Q: The target here is a helix-turn-helix transcriptional regulator from Bacillus, possibly one domain of it, and the binder is a nanobody. How does the starting design sit on it? Residue numbers simply run along each chain as shown, not in an antibody numbering scheme.
Target sequence: MEIDLSNLSLGEKLRLKRRLGNLSQVQLCLELGLSHTDVPVISQIENGHIEKLPKKFVEPINKYLDIKE
Starting nanobody: QVQLVESGGGVVQPGRSLRLSCAASGSIFGIREVGWYRQAPGKQRELVASIRIALDTINYADSVKGRFTISRDNSKNTMYLQMNSLKPEDTAVYYCYAQKYVDVGPYHAELESYWGQGTQVTVSS

Predicted starting complex, target first:
């Protein structure tokens, strides 16, 4: 399935890729080397409640979404 | 609960090819890694090839790089190992493998491993 991601927010891209990969938010945290205590932050990112990623999340999320700096 | 069934093993001459298949059934939610291990007589089971599903990364044992290719067909829940340029040292029982996250709470997950029954590959003159 190819989906045009150019119109999605960062949070929408994250949620879509996570769901297409059949992962819960806690599973995504563990897969990316984040902590289980980061799950609420992932939820806030996916819901569009964070305009700028906290530093801890920038590299793991950009790598997961295949976003070049 | 994941069940794995391998097929495609056999006896072949050196230099020939085989393709192994691994059909998966059961829940595909939370799959972290799938792959192939092999065990030769008198030796420990060793990794041959694996795919980290969410990270979309593939790892091969040095002894098979350039000769073996792992792939999957999501529409059939089937994983493949294409084995080219087979050598006698590739003789082993080949096992399909999957590792799955299982949530035990909203903030905690554990890993479970699942193995197929194995399929024999014999490379000899």
């Amino acid at each position: 399935m190819e989906i045009d991601l150019s119109n999605l927010s960062l949070g929408e891209k994250l949620r879509l890729k996570r769901r297409l990969g059949n992962l819960s938010q806690v599973q995504l945290c563990l897969e990316l080397g984040l902590s289980h205590t980061d799950v609420p932050v992932i939820s806030q990112i996916e819901n569009g409640h964070i305009e700028k990623l906290p530093k801890k999340f920038v590299e793991p999320i950009n790598k997961y979404l295949d976003i070049k700096e | 609960q994941v069940q794995l069934v391998e097929s495609g093993g056999g006896v072949v001459q050196p230099g020939r090819s085989l393709r192994l298949s691994c059909a998966a059934s059961g829940s595909i939610f939370g799959i972290r890694e799938v792959g192939w291990y092999r065990q030769a007589p008198g030796k420990q089971r060793e990794l041959v090839a694996s795919i980290r599903i969410a990270l979309d990364t593939i790892n091969y044992a040095d002894s098979v790089k350039g000769r073996f290719t792992i792939s999957r067909d999501n529409s059939k829940n089937t994983m493949y190992l294409q084995m080219n340029s087979l050598k006698p040292e590739d003789t082993a029982v080949y096992y399909c493998y999957a590792q799955k996250y299982v949530d035990v709470g909203p903030y905690h997950a554990e890993l479970e491993s699942y193995w197929g029954q194995g399929t024999q590959v014999t490379v000899s003159s």

A: In the modelled complex, all three CDRs share the work. From CDR1, the binder's Phe29 packs against the target's loop residues Asn22 and Leu23, Gly30 forms a backbone-to-backbone hydrogen bond with Asn22, and Arg32 makes a salt bridge with the helix residue Glu31. CDR2 adds a second salt bridge to Glu31 from Arg52, with Ala54 and Leu55 resting nearby. In CDR3, Tyr101 covers Gln27, Leu30 and Glu31, Asp103 hydrogen bonds to Ser24 and Gln27, and Tyr107 packs on His36, Val39 and Pro40. All of this is computed, not measured: a structure prediction model supplies the poses, and the binding changes reflect how well it rates each variant's interface.

Q: Take Y101L. The binder's Tyr101 packs on the target's Gln27, Leu30 and Glu31, and its side chain hydrogen bonds to Glu31, including that residue's backbone. Does the mutation leave predicted binding unchanged?

A: No, predicted binding goes down. The model finds no reliable placement for Leu101. Leucine is greasy enough to pack but cannot hydrogen bond, which probably costs the contact with Glu31.

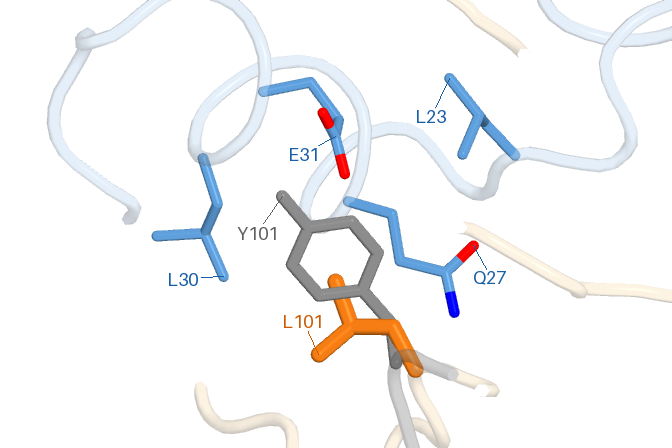
Y101L in CDR3, with the old side chain in gray, the new one in orange and the target's Leu23, Gln27, Leu30 and Glu31 in blue. These views use one predicted model apiece and draw its polar contacts as dashes; the text goes by what most predictions agree on, which may be fewer bonds.

Q: Now a triple mutant, G30N+A54I+Y101L. Gly30 has its backbone hydrogen bond to the target's Asn22, Ala54 packs on Glu31, and Tyr101 has the contacts just described. If we introduced all three, should we expect the binder to improve?

A: No, a decline is predicted. None of the three new side chains settles into a trustworthy position. Losing the tyrosine's polar group may contribute, as in the single mutant, but the shares of G30N and A54I can't be separated.

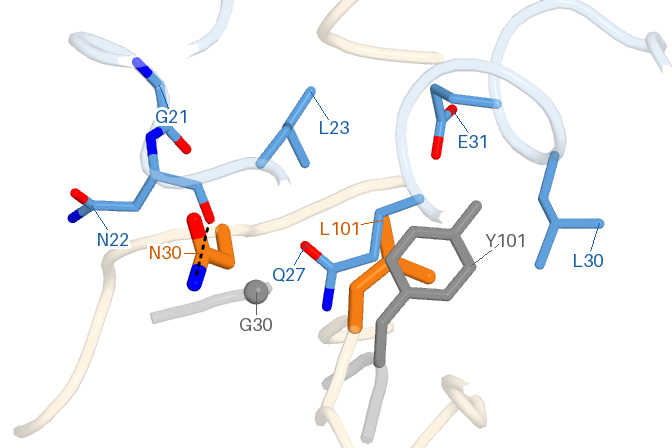
Y101L and G30N, drawn with the target's Gly21, Asn22, Leu23, Gln27, Leu30 and Glu31.

Q: Consider R32Y+Y107W+A109T. Arg32 in CDR1 makes a salt bridge with the target's Glu31; in CDR3, Tyr107 packs on His36, Val39 and Pro40, while Ala109 has only slight contact with Val26, Gln27 and Leu30. Is this mutant worse at binding than the baseline?

A: Yes, it is predicted to be worse, and the new contacts can't be read with confidence. One plausible factor is charge, since tyrosine can't replace arginine's salt bridge. The other two mutations could matter as well, and nothing here isolates them.

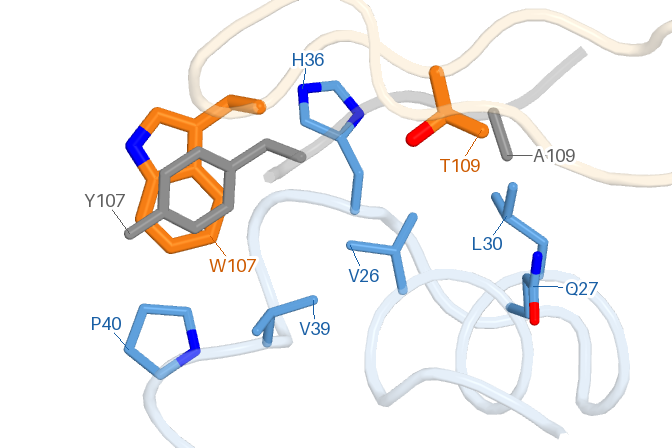
Y107W and A109T in CDR3, near the target's Val26, Gln27, Leu30, His36, Val39 and Pro40.

Q: R52Q changes a single CDR2 residue, the arginine that forms a salt bridge with the target's Glu31. Does it compromise binding relative to the baseline?

A: Yes, the prediction is that it does. Gln52 has no dependable pose. Glutamine is polar but uncharged, so the likely loss is the attraction to the acidic Glu31.

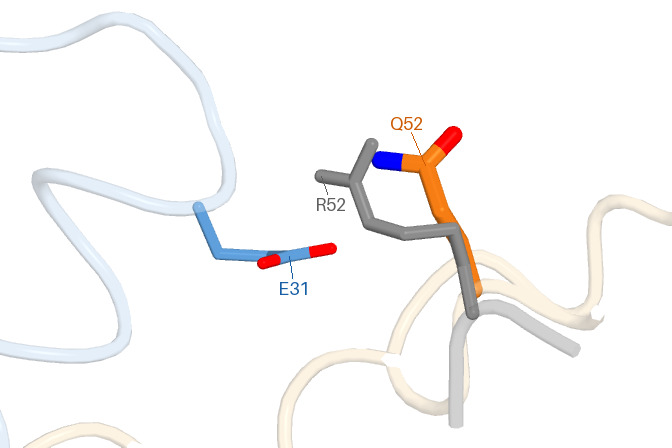
R52Q in CDR2, facing the target's Glu31.

Q: With D103R, a CDR3 aspartate that hydrogen bonds to the target's Ser24 and Gln27 becomes an arginine. Does that leave binding unchanged?

A: No, predicted binding goes down, and Arg103 isn't placed with any certainty. Arginine is much larger and carries the opposite charge, so it probably can't take over the compact acid's role beside Ser24 and Gln27.

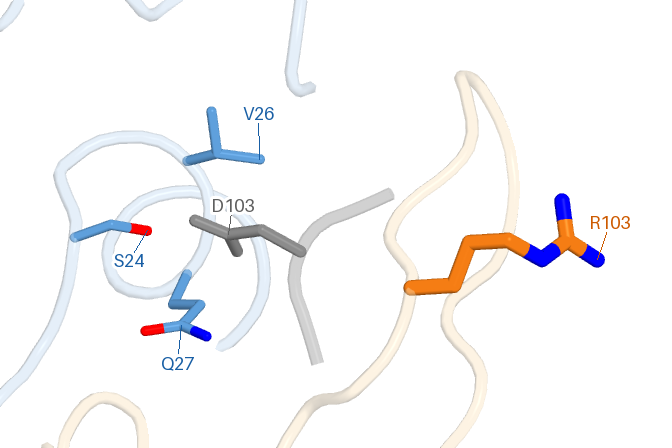
D103R in CDR3, with the target's Ser24, Val26 and Gln27.

Q: F29S swaps the CDR1 phenylalanine that packs on the target's Asn22 and Leu23 for a small polar serine. If we introduced it, should we expect the binder to improve?

A: No, no meaningful change is expected. Ser29's own contacts are uncertain, but the result suggests that the bulky ring isn't essential at this spot.

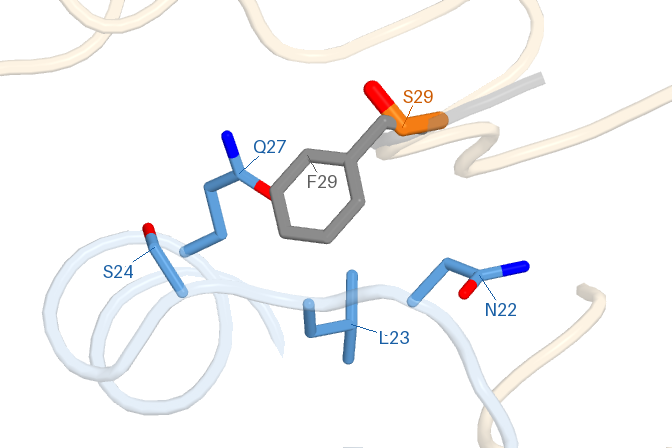
F29S in CDR1, by the target's Asn22, Leu23, Ser24 and Gln27.

Q: L55V trims a CDR2 leucine that packs on the target's Glu31. Is the mutant worse at binding than the baseline?

A: Yes, it is predicted to be worse. Val55 has no clear position in the model. Valine is shorter than leucine, so it may not reach far enough to keep the packing.

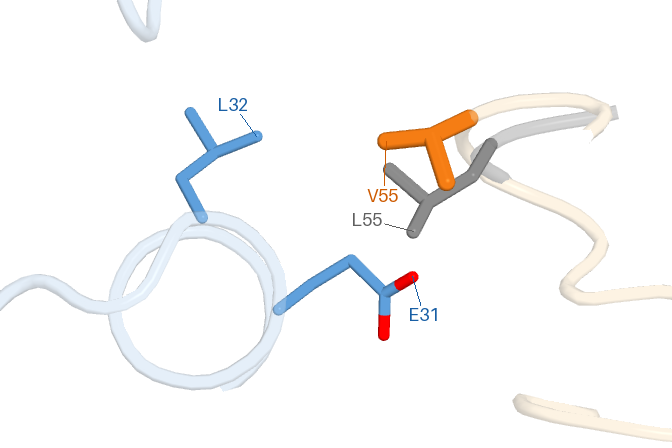
L55V in CDR2, with the target's Glu31 and Leu32.

Q: I28L is a subtle swap in CDR1, between two side chains of the same size and greasiness. Ile28 only grazes the target's Asn22. Does the mutation compromise binding relative to the baseline?

A: No, it is a predicted improvement, so I28L is carried forward into the baseline. Leu28 makes no steady contact with the target, so the contacts don't explain the gain.

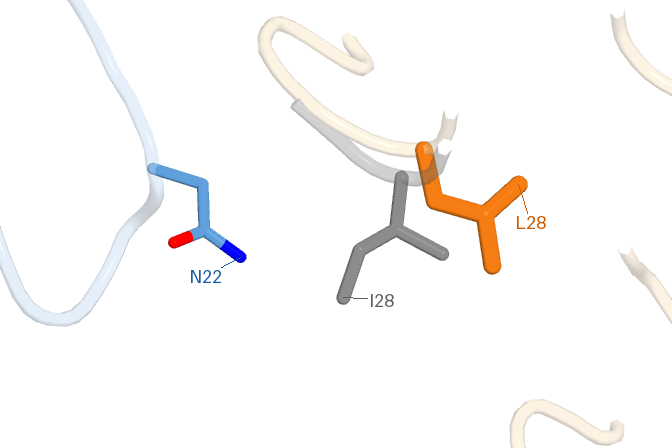
I28L in CDR1, near the target's Asn22.

Q: Back to CDR2 with R52Y, which replaces the arginine bridging to the target's Glu31 with an aromatic residue. Does it leave binding unchanged?

A: No, predicted binding goes down, and by a large margin. Tyr52 has no firm pose. As with glutamine, the positive charge is gone, and the tyrosine's ring evidently doesn't make up for it.

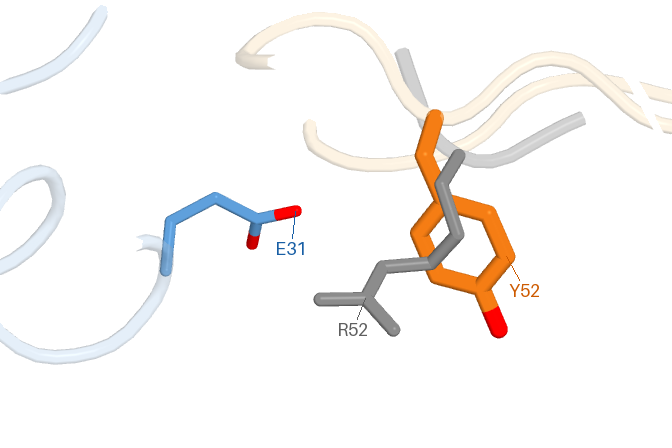
R52Y in CDR2, opposite the target's Glu31.

Q: Y101F removes only the hydroxyl from the CDR3 tyrosine that packs on the target's Gln27, Leu30 and Glu31 and hydrogen bonds to Glu31. If we introduced it, should we expect the binder to improve?

A: No, expect a steep decline, according to the model. Phe101 isn't confidently placed. The ring is kept and the hydroxyl is lost, so the hydrogen bonding to Glu31 is the likeliest casualty.

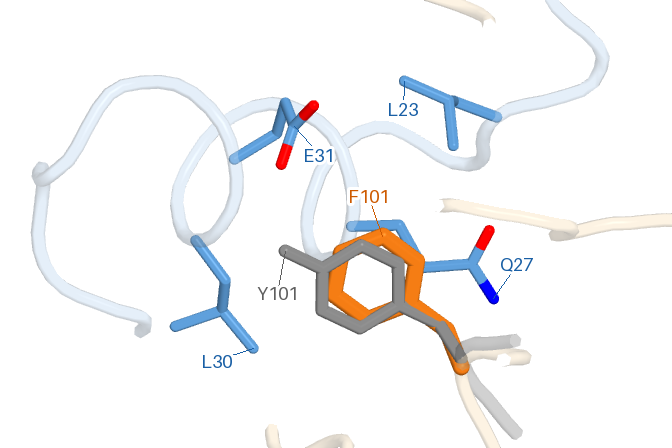
Y101F in CDR3, with the target's Leu23, Gln27, Leu30 and Glu31.

Q: G30H puts a side chain on the CDR1 glycine whose backbone hydrogen bonds with the backbone of the target's Asn22. Is this mutant worse at binding than the baseline?

A: Yes, far worse by prediction, with no reliable view of how His30 sits. Glycine is the smallest and most flexible residue, so the added bulk may disturb the close backbone contact.

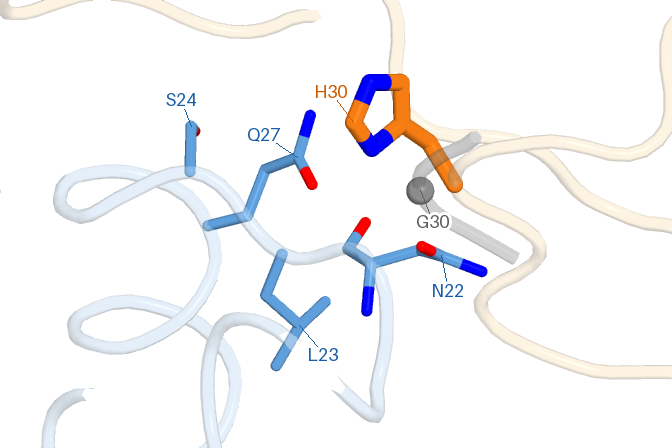
G30H in CDR1, around the target's Asn22, Leu23, Ser24 and Gln27.

Q: F29L returns to the CDR1 phenylalanine, which in the current baseline packs on the target's Asn22, Leu23 and Ser24. Leucine is smaller but just as greasy. Does it compromise binding relative to the baseline?

A: Yes, the model expects it to. Leu29 has no settled contacts. Because serine is tolerated here, lost bulk alone can't be the reason, and the contacts offer no better one.

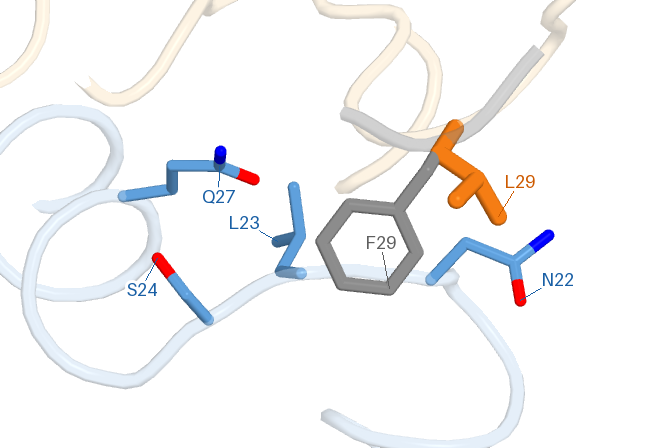
F29L in CDR1, beside the target's Asn22, Leu23, Ser24 and Gln27.

Q: Y101K+G105K+Y107K places three lysines in CDR3. Tyr101 packs on the target's Gln27, Leu30 and Glu31 and hydrogen bonds to Glu31, Gly105 lightly meets Val26, and Tyr107 packs on His36, Val39 and Pro40. Does this leave binding unchanged?

A: No, predicted binding drops sharply, and none of the lysines has a credible pose. Two aromatic rings are lost at once, which probably strips away packing, though the mutant doesn't show which mutation does the most harm.

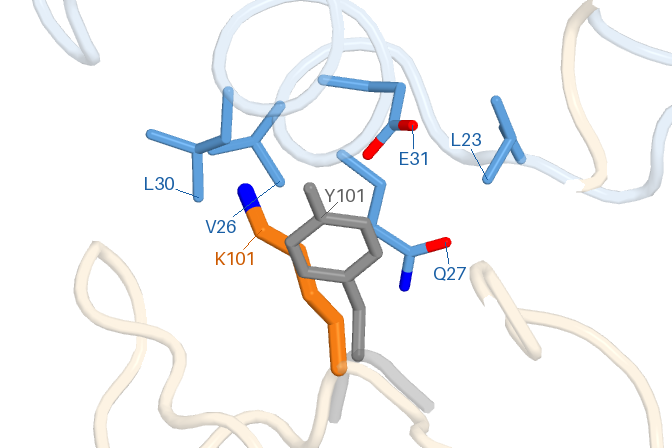
Y101K from the triple mutant, laid onto the earlier design's pose, with the target's Leu23, Val26, Gln27, Leu30 and Glu31.

Q: F29G+G30V+Y101N changes CDR1 and CDR3 together. Phe29 packs on the target's Asn22, Leu23 and Ser24, Gly30 shares a backbone hydrogen bond with Asn22, and Tyr101 packs on Gln27, Leu30 and Glu31 and hydrogen bonds to Glu31. If we introduced these, should we expect the binder to improve?

A: No, a large decline is predicted, with no dependable contacts for the new residues. Asparagine is polar but lacks tyrosine's ring, so weaker packing at 101 is one possible cause. The three effects remain tangled.

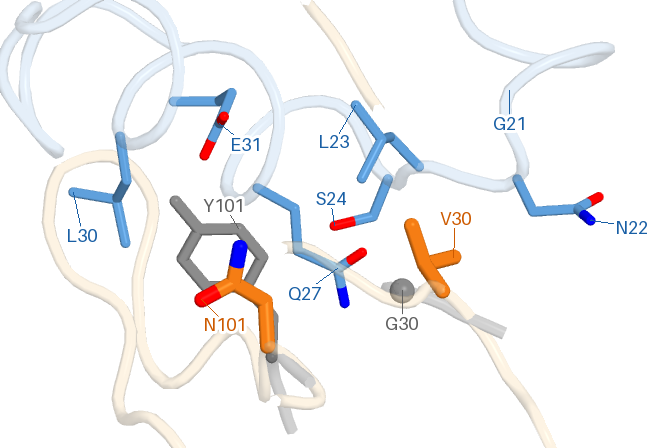
Y101N and G30V, laid onto the earlier design's pose, with the target's Gly21, Asn22, Leu23, Ser24, Gln27, Leu30 and Glu31.

Q: L55M exchanges the CDR2 leucine that packs on the target's Glu31 for a longer, more flexible methionine. Is the mutant worse at binding than the baseline?

A: No, they are predicted to be comparable, so the baseline stays as it is. Met55 packs on the target's Lys63 and Tyr64 instead of Glu31, while the binder's Arg52 gains packing on Glu31 and Tyr101 gains packing on Leu23. The new contacts may simply offset the lost one.

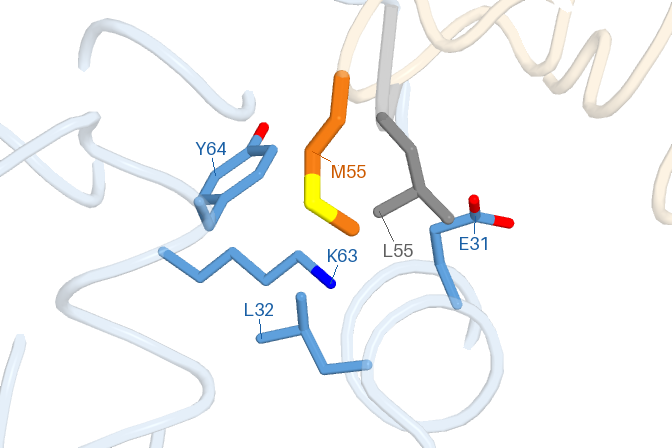
L55M in CDR2, with the target's Glu31, Leu32, Lys63 and Tyr64.

Q: F29S+I53V+T57I brings the serine back with two CDR2 mutations. Phe29 packs on the target's Asn22, Leu23 and Ser24; Ile53 and Thr57 have no steady contact with the target. Does this compromise binding relative to the baseline?

A: No, it is a predicted improvement, and all three mutations join the baseline. Ser29 now only brushes Asn22, and Val53 and Ile57 still lack steady contacts. The contacts don't account for the gain, and it can't be assigned to any one mutation.

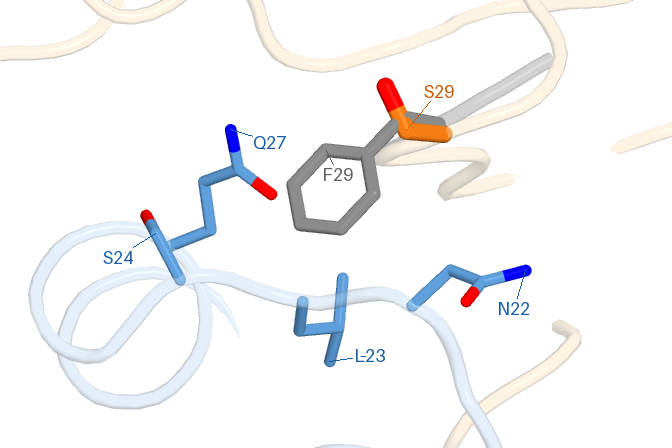
F29S from the triple mutant, with the target's Asn22, Leu23, Ser24 and Gln27.

Q: D56K reverses a charge in CDR2, at an aspartate with no steady contact with the target. Does it leave binding unchanged?

A: No, predicted binding goes up, and by a wide margin, so D56K is carried forward. Lys56 now packs on the target's Ile67, in the loop near the end of the chain. Lysine's long carbon chain can probably lie against that greasy residue where the short, charged aspartate could not.

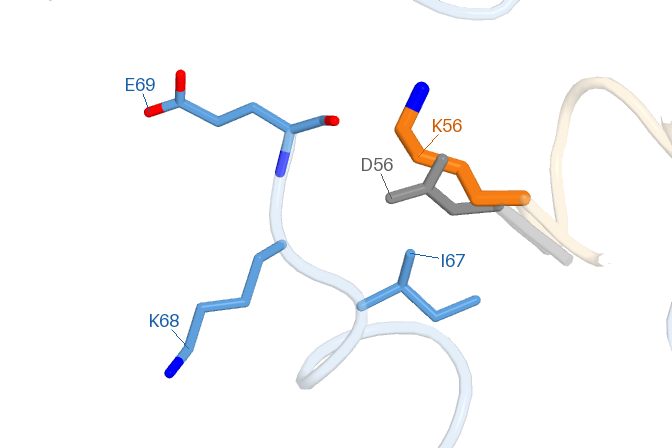
D56K in CDR2, with the target's Ile67, Lys68 and Glu69.

Q: A109Y enlarges a small CDR3 residue that lightly touches the target's Val26, Gln27 and Leu30. If we introduced it, should we expect the binder to improve?

A: No, a severe decline is expected from the model, which gives no trustworthy pose for Tyr109. The likely problem is size: a large ring has to fit where only a methyl group sat.

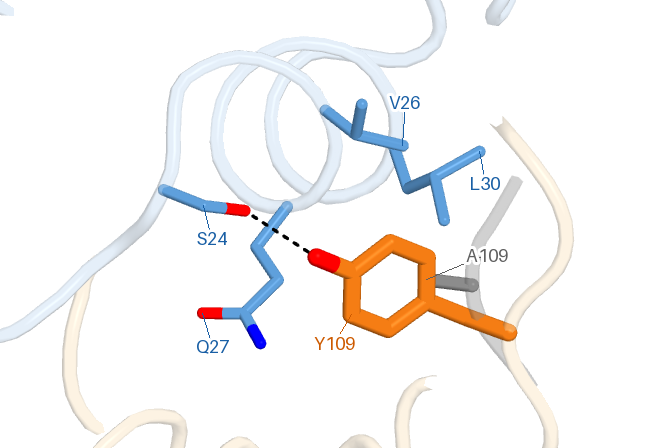
A109Y in CDR3, against the target's Ser24, Val26, Gln27 and Leu30.

Q: K56H+Y101K+P106Y alters CDR2 and CDR3. Lys56 packs on the target's Ile67, Tyr101 packs on Gln27, Leu30 and Glu31 and hydrogen bonds to Glu31 and its backbone, and Pro106 slightly touches Val26 and Val39. Is this mutant worse at binding than the baseline?

A: Yes, far worse by prediction, and none of the replacements is placed with confidence. Losing tyrosine's ring at 101 may weaken the packing there, but the three mutations were not separated.

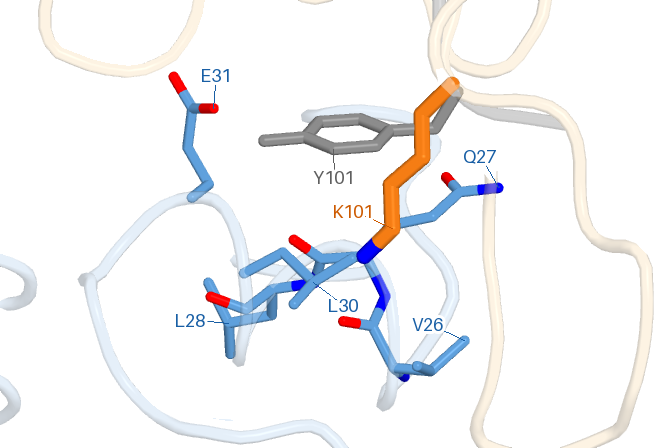
Y101K from the triple mutant, laid onto the earlier design's pose, with the target's Val26, Gln27, Leu28, Leu30 and Glu31.

Q: Which design is the overall best, and how does it hold the target?

A: It is the baseline that carries I28L, F29S, I53V, D56K and T57I, predicted to bind far better than the starting design.
Final design: QVQLVESGGGVVQPGRSLRLSCAASGSLSGIREVGWYRQAPGKQRELVASIRVALKIINYADSVKGRFTISRDNSKNTMYLQMNSLKPEDTAVYYCYAQKYVDVGPYHAELESYWGQGTQVTVSS

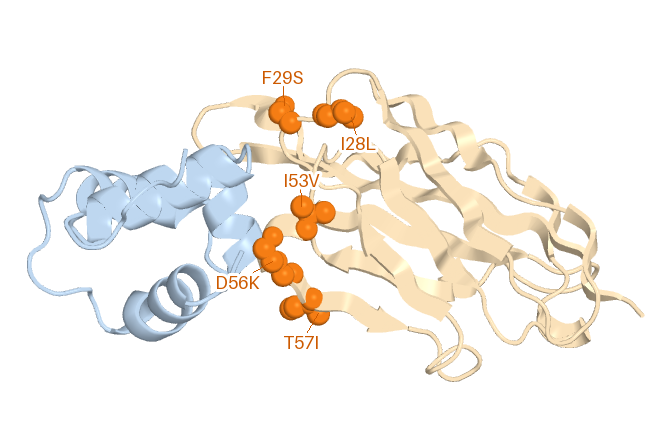
The whole final complex, with the target in pale blue, the binder in pale orange and the side chains that differ from the start as orange spheres.

The model is moderately confident in this interface. Arg32 and Arg52 keep their salt bridges to the target's Glu31, and Gly30 keeps its backbone bond to Asn22. Leu55 now packs on Ile67 as well as Glu31, alongside Lys56.

Q: So what does this target want from a binder?

A: The predictions favor building around the target's Glu31. Position 101 wants a tyrosine, which offers both a ring and a hydroxyl: leucine and phenylalanine each fail alone, and lysine and asparagine appear only in losing combinations. Position 52 wants arginine's positive charge, since neither glutamine nor tyrosine will do. Arg32 probably matters for the same reason, but it was changed only alongside other residues.

Around that center, Gly30 is best left bare and Ala109 small, as histidine at 30 and tyrosine at 109 are both strongly disfavored. Asp103 suits Ser24 and Gln27 better than arginine does. Position 55 accepts leucine or methionine but not the shorter valine. Tyr107 packs well on the target's Val39 and Pro40, though its own importance was never isolated.

At the edges, a lysine at 56 that reaches Ile67 is the clearest gain. Serine is acceptable at 29 and leucine is not, for reasons the contacts leave open. Leucine at 28 helps without an obvious contact, and any benefit from Val53 and Ile57 remains shared with Ser29. What to avoid, then, is removing charge or hydrogen bonding opposite Glu31, and adding bulk where the binder's backbone or a small side chain lies close to the target.